Engineer: The target is an anti-sigma factor antagonist from Saccharothrix, possibly one domain of it: MAEQPDVERALSLETTETDGVVVVAVVGEVDMATSPPVRAEVSRRLDARPAALVLDLRRVVFFGTTGISMLVEAEHHARRLGVPLGIAANQACVLRPLAATEVDTLLTVRPDPAAAIEAVLPESQ
The starting binder is a nanobody: EVQLAESGGGLVEPGGSLRLSCAASGRTSSLALMGWGRQAPGKQRELVATILDDDQELYVDSVKGRFTISRDNAKNTVYLQMNSLKPEDTAVYYCNAFPESWGGGGEVSWGQGTQVTVSS

Here is the predicted structure of the unmutated complex.
């Protein structure tokens, strides 16, 4: 009997791509135990050099020091590759740690993925 | 509960360098982030650089490539090496620190500031 599915209840990922923009949606709790698959997925998608990557955190229900470290790592990786990175979040459990540390002033944080995409991509018109 | 003391500010010519230091004292175990902000006259304070307890660094775009943040955990001290200084870098520079137990309730502590003036 395989002992597989215990971790998928704490966090899951849903990745989509539209017009070269990758959106990685994170669902659940972000902590030291759950962040490695998020970091790996973000790294893998960035290495493919999409037009932009958005981390959609709107369904995250726990976020703290590990979450901030994860975002900073993604930002560094994205900048090394010239890939714009946006962050979508609208709930207190994500926004409060970012605002309290003021790290949100050094990242691109918007309420939803469409707004994050607009902020990091040049307008075509 | 955490006290921050900045030093190293001064008057410098454009193109010059300064190194700021900030020593943390008090309840300094488990500081998750330390960093630097600045406030020019008549402007709001802006975060300039931050360093996490895993040594990752993040900078505002206007200082990238010119400023380097570093941290000596044994001394609970954060540094800001400022190179290629410009008149627009003139400001009071404030150190900050954020304790690890911030699961939504913590606040950033700020120091009293040190003046940096870049002028001919």
């Amino acid at each position: 009997m395989a002992e597989q599915p215990d971790v998928e209840r704490a966090l899951s990922l849903e990745t989509t791509e539209t017009d070269g923009v990758v959106v990685v949606a994170v669902v659940g709790e972000v902590d030291m135990a759950t962040s490695p698959p998020v970091r790996a997925e973000v790294s893998r998608r960035l290495d493919a050099r999409p037009a932009a990557l958005v981390l959609d955190l709107r369904r995250v229900v726990f976020f703290g020091t590990t979450g901030i470290s994860m975002l900073v790592e993604a930002e560094h990786h994205a900048r090394r590759l010239g890939v714009p990175l946006g962050i979508a979040a609208n709930q207190a459990c994500v926004l409060r740690p970012l605002a309290a540390t003021e790290v949100d002033t050094l990242l691109t944080v918007r309420p939803d993925p469409a707004a994050a995409i607009e902020a990091v991509l040049p307008e075509s018109q | 509960e955490v006290q921050l003391a900045e030093s190293g500010g001064g008057l410098v010519e454009p193109g010059g360098s300064l190194r700021l230091s900030c020593a943390a004292s008090g309840r300094t175990s488990s500081l998750a982030l330390m960093g630097w902000g600045r406030q020019a006259p008549g402007k709001q304070r802006e975060l300039v650089a931050t360093i996490l307890d895993d040594d990752q660094e993040l900078y505002v775009d206007s200082v990238k490539g010119r400023f380097t943040i570093s941290r000596d955990n044994a001394k609970n001290t954060v540094y800001l090496q400022m190179n290629s200084l410009k008149p627009e870098d003139t400001a009071v520079y404030y150190c900050n620190a954020f304790p690890e137990s911030w699961g939504g309730g913590g606040e950033v502590s700020w120091g009293q500031g040190t003046q940096v003036t870049v002028s001919s």
Where does it sit?

Analyst: On a mostly helical site, where the target's hydrophobic I68, V72 and L106 lie among polar residues such as T65, H76, R79 and E102. Numbering is sequential along each chain, with no antibody scheme. None of these binders has been made or tested; structures and binding effects alike are predictions.

Engineer: Is the first trial, L58->D + Y59->F, worth synthesizing for tighter binding?

Analyst: No, it is predicted to bind far worse. The binder's L58, in CDR2, rests against target V72 and L106, while its Y59 only grazes target R79 and L106. The variant has no reliable pose, and this trial cannot separate the mutations.

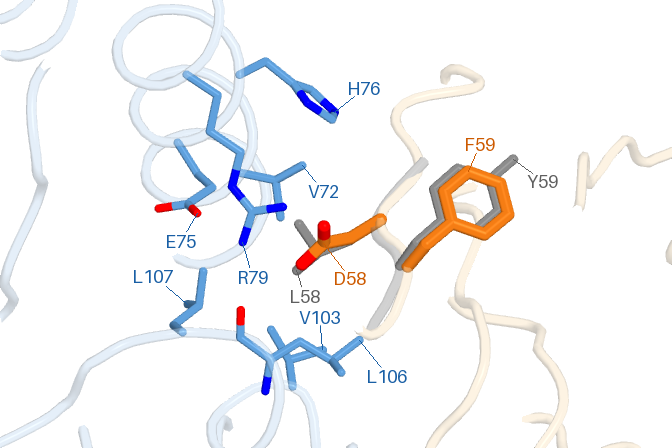
L58->D + Y59->F is laid onto the earlier pose, with old side chains gray, new ones orange and target residues, including V72, R79 and L106, blue. These views use one predicted model apiece and draw its polar contacts as dashes; some don't hold up in repeat predictions, and the text doesn't count them.

Engineer: How does predicted affinity change with L58->D alone?

Analyst: It falls sharply, again without a dependable pose. This mutation suffices for a large loss, probably because it puts a charge against hydrophobic target V72 and L106.

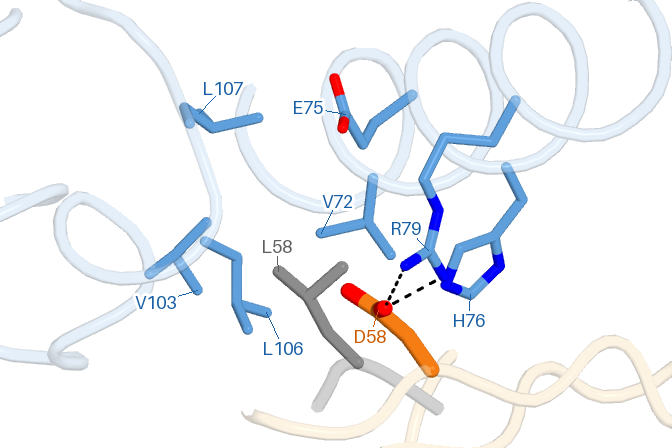
L58->D is shown with target V72, R79 and L106.

Engineer: Does F98->R make a better or worse binder?

Analyst: A far worse one, as modelled. The binder's F98, in CDR3, lies against target T101. Arginine may suit that spot poorly because its charge needs solvation, though the variant cannot be placed confidently.

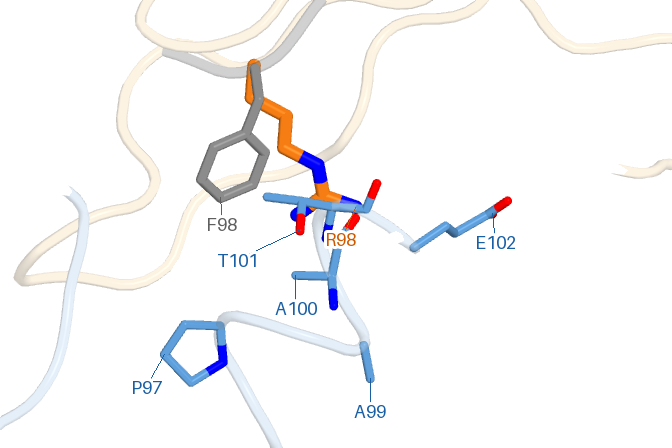
F98->R is laid onto the earlier pose near target P97, A100 and T101.

Engineer: Is E107->D worth making?

Analyst: Probably not; predicted binding looks unchanged. Neither acid at this CDR3 position keeps contact with the target. The starting design remains the baseline.

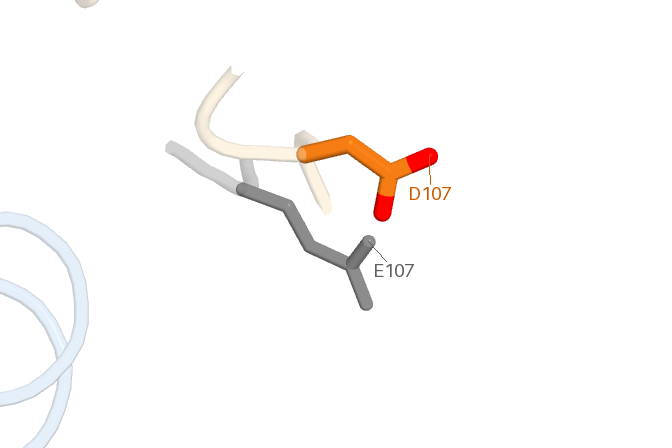
E107->D is shown with no target residue close enough to draw.

Engineer: Describe the effect of P99->S + E100->D.

Analyst: Predicted affinity rises, and both mutations enter the baseline. In CDR3, E100 only brushes target T65, whereas D100 sits against it and hydrogen-bonds to its side chain and backbone. The shorter acid plausibly fits better. Binder position 99 makes no steady contact either way, but this trial alone cannot assign credit.

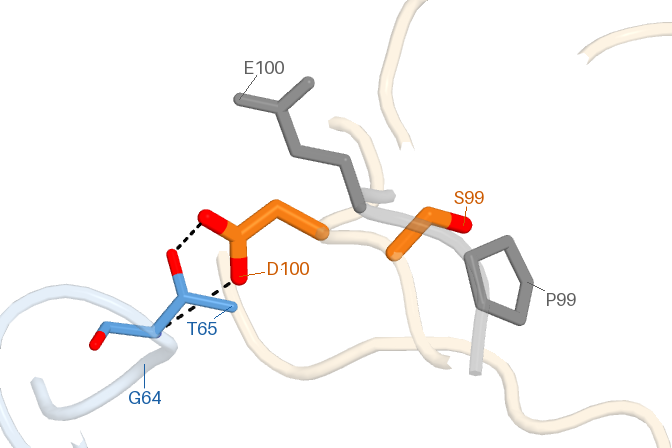
P99->S + E100->D is shown with target G64 and T65.

Engineer: Is the binder better or worse with Q56->V?

Analyst: Far better in the prediction, making this the baseline. In CDR2, Q56 hydrogen-bonds to target S69 and the backbone of S69 and E73, and touches V72 and E73. Valine instead lies against target E73 and H76. Elsewhere, binder R45 gains packing with target E102, binder L52 reaches target E73, and binder K64 no longer sits near the like-charged target R79. However, binder D54 loses its hydrogen bond to target S69 and approaches the like-charged E73. Compact nonpolar packing and these shifts apparently outweigh the lost hydrogen bonds.

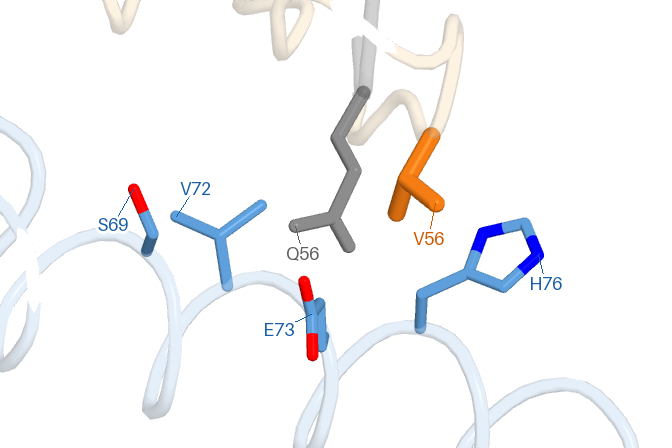
Q56->V is shown with target S69, V72, E73 and H76.

Engineer: Would L58->R be worth synthesizing?

Analyst: No, expect far weaker binding. The binder's L58 now nestles among target V72, E75, H76, R79 and L106, and arginine yields no trustworthy pose. With both charges faring badly, the likely requirement is hydrophobic packing.

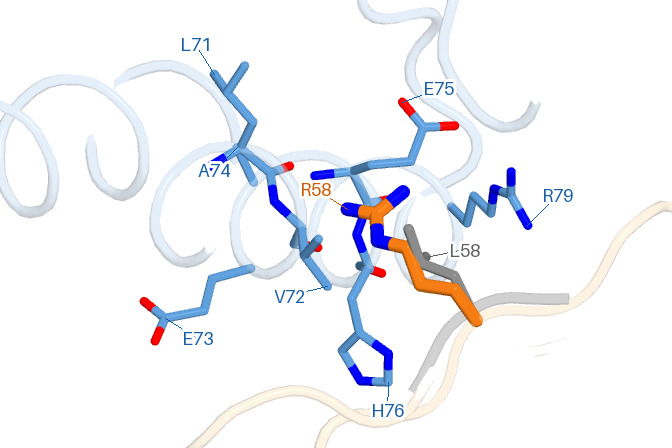
L58->R is laid onto the earlier pose near target V72, E75, H76 and R79.

Engineer: What does L58->D do to affinity on this baseline?

Analyst: Predicted affinity again falls steeply, with no reliable pose. The gains elsewhere apparently cannot replace leucine's fit against target V72 and L106.

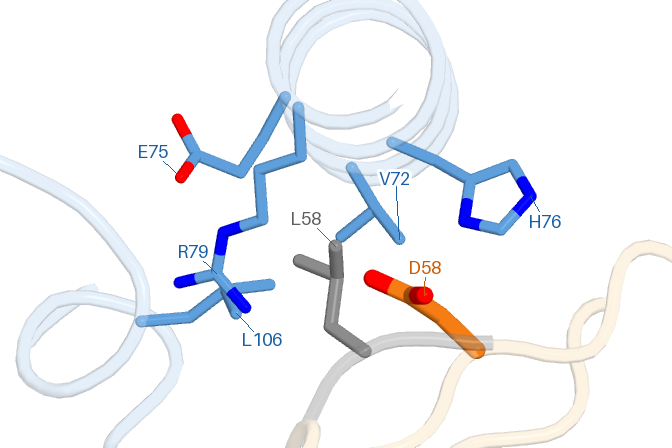
L58->D is shown with target V72, E75, H76, R79 and L106.

Engineer: Does D53->R + D100->W help or hurt?

Analyst: It gives a far worse predicted binder, with an uncertain pose. The binder's D53, in CDR2, has no steady contact, while its D100 hydrogen-bonds to target T65. Bulky tryptophan cannot accept hydrogen bonds as aspartate does, but the charge reversal at 53 could also contribute.

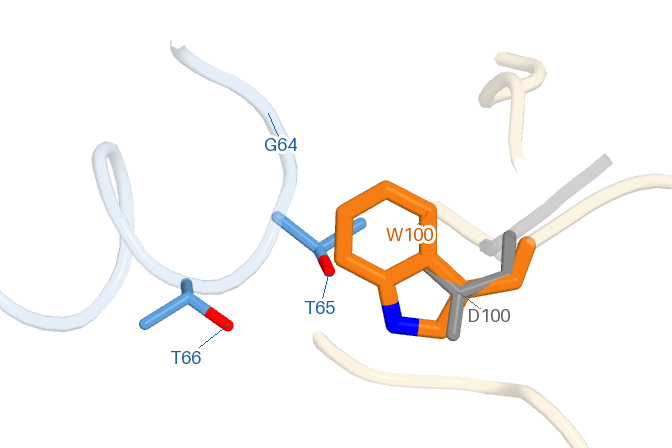
D100->W is laid onto the earlier pose near target G64, T65 and T66.

Engineer: Is L33->F worth making for tighter binding?

Analyst: No, computed binding is far worse. In CDR1, L33 touches target T101, and phenylalanine reaches I68 and V103 as well. Yet binder E57 loses its backbone hydrogen bond to target H76, suggesting that the ring nudges the interface out of register.

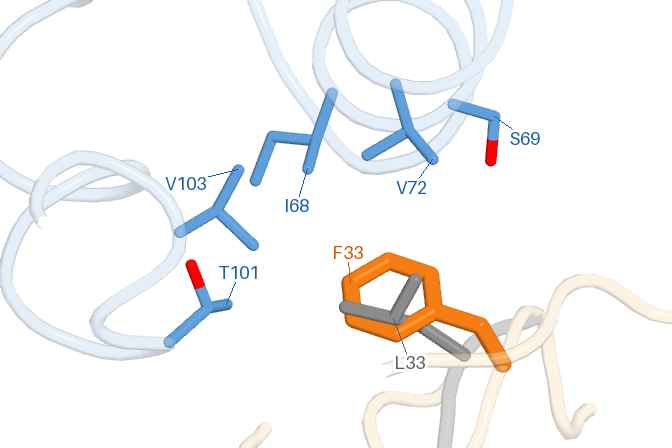
L33->F is shown with target I68, T101 and V103.

Engineer: Describe the change from E57->P.

Analyst: Predicted affinity rises, and the mutation joins the baseline. This CDR2 position trades its backbone hydrogen bond to target H76 for packing against that residue, while binder R45 loses packing with target E102. Proline may offer the histidine a nonpolar surface while stiffening the loop.

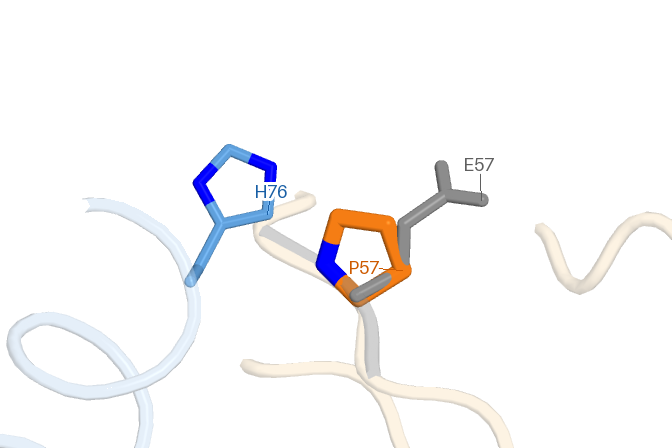
E57->P is shown with target H76.

Engineer: Does L52->A make it better or worse?

Analyst: Neither; modelled binding stays comparable, and the baseline keeps leucine. In CDR2, L52 contacts target S69, V72 and E73, whereas alanine just skims V72. Binder L33 gains contact with target I68, which may compensate.

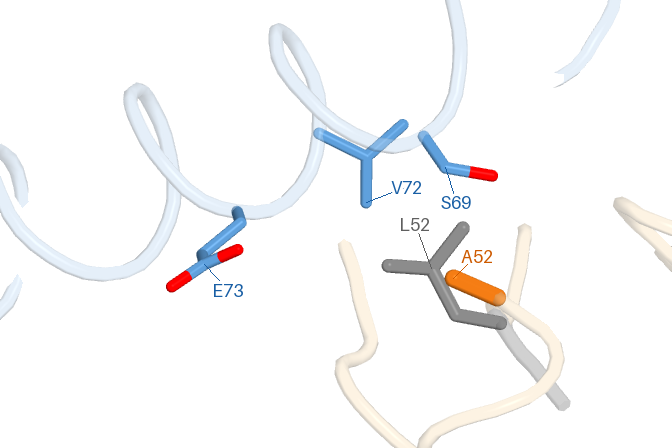
L52->A is shown with target S69, V72 and E73.

Engineer: Is S99->P worth synthesizing?

Analyst: Probably not; predicted binding holds steady, so serine stays. Either residue only grazes target T65. Binder L33 gains target I68, while binder L47, V60 and F98 lose target V103, L106 and I68, respectively. Since restoring proline matters little, E100->D probably explains the earlier joint gain.

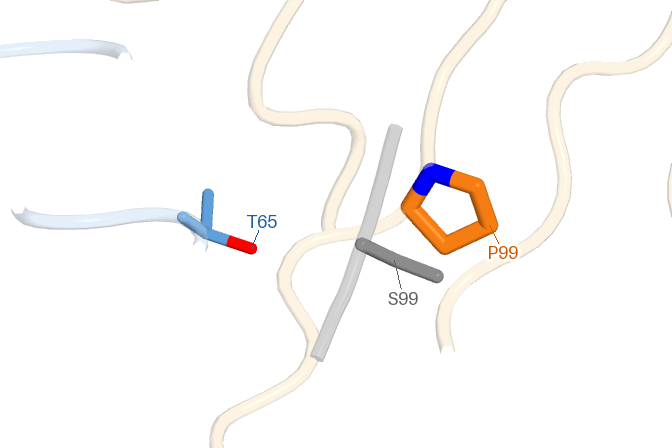
S99->P is shown with target T65.

Engineer: How does affinity respond to L33->I?

Analyst: Predicted affinity falls. This binder position swaps its contact with target T101 for one with I68. Isoleucine and phenylalanine are both hydrophobic, so leucine's shape seems to matter here.

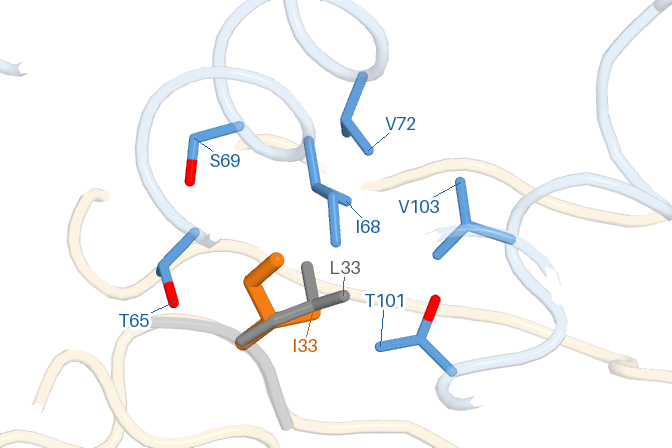
L33->I is shown with target I68, T101 and V103.

Engineer: Is L52->Y + F98->W a better or worse binder?

Analyst: Worse, by prediction. Binder Y52 keeps target S69 but loses V72 and E73. Binder W98 trades target I68 for A100 and hydrogen-bonds to T65, while binder D100 loses its own bond to T65. New contacts from binder V56 and P57, and relief of the repulsion between binder D54 and target E73, appear insufficient. The larger rings may disturb the fit, but neither mutation is isolated.

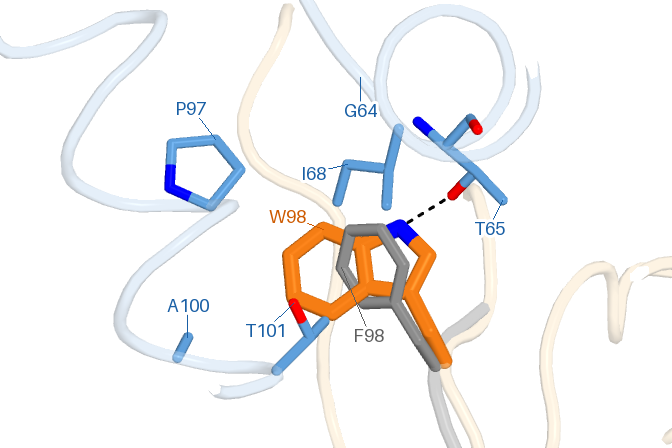
F98->W is shown with target T65, I68, A100 and T101.

Engineer: Which design is best overall?

Analyst: The one carrying Q56->V + E57->P + P99->S + E100->D, predicted to bind far better than the start, with a confidently modelled interface: EVQLAESGGGLVEPGGSLRLSCAASGRTSSLALMGWGRQAPGKQRELVATILDDDVPLYVDSVKGRFTISRDNAKNTVYLQMNSLKPEDTAVYYCNAFSDSWGGGGEVSWGQGTQVTVSS

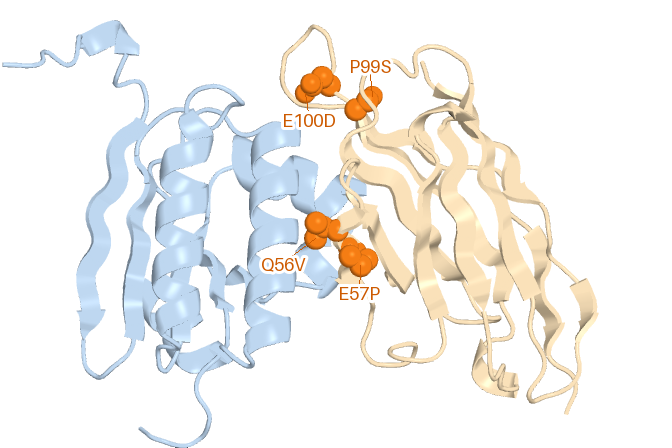
The final complex shows the target in pale blue and the binder in pale orange, with side chains changed from the start as orange spheres.

Engineer: What does this target want from a binder?

Analyst: The predictions favor compact nonpolar side chains in CDR2: leucine at 58 against target V72 and L106, with valine at 56 and proline at 57 against target H76. They also favor aspartate at 100 to hydrogen-bond with target T65, phenylalanine at 98 across target T65, I68 and T101, and leucine at 33 against target T101. In the framework, the unvaried R45 forms a salt bridge with target E102, and L47 and V60 cover target L106.

Binder positions 52, 99 and 107 tolerate alanine, proline and aspartate, respectively. The predictions disfavor either charge at 58, arginine at 98, and phenylalanine or isoleucine at 33, even where the new side chain touches more of the target.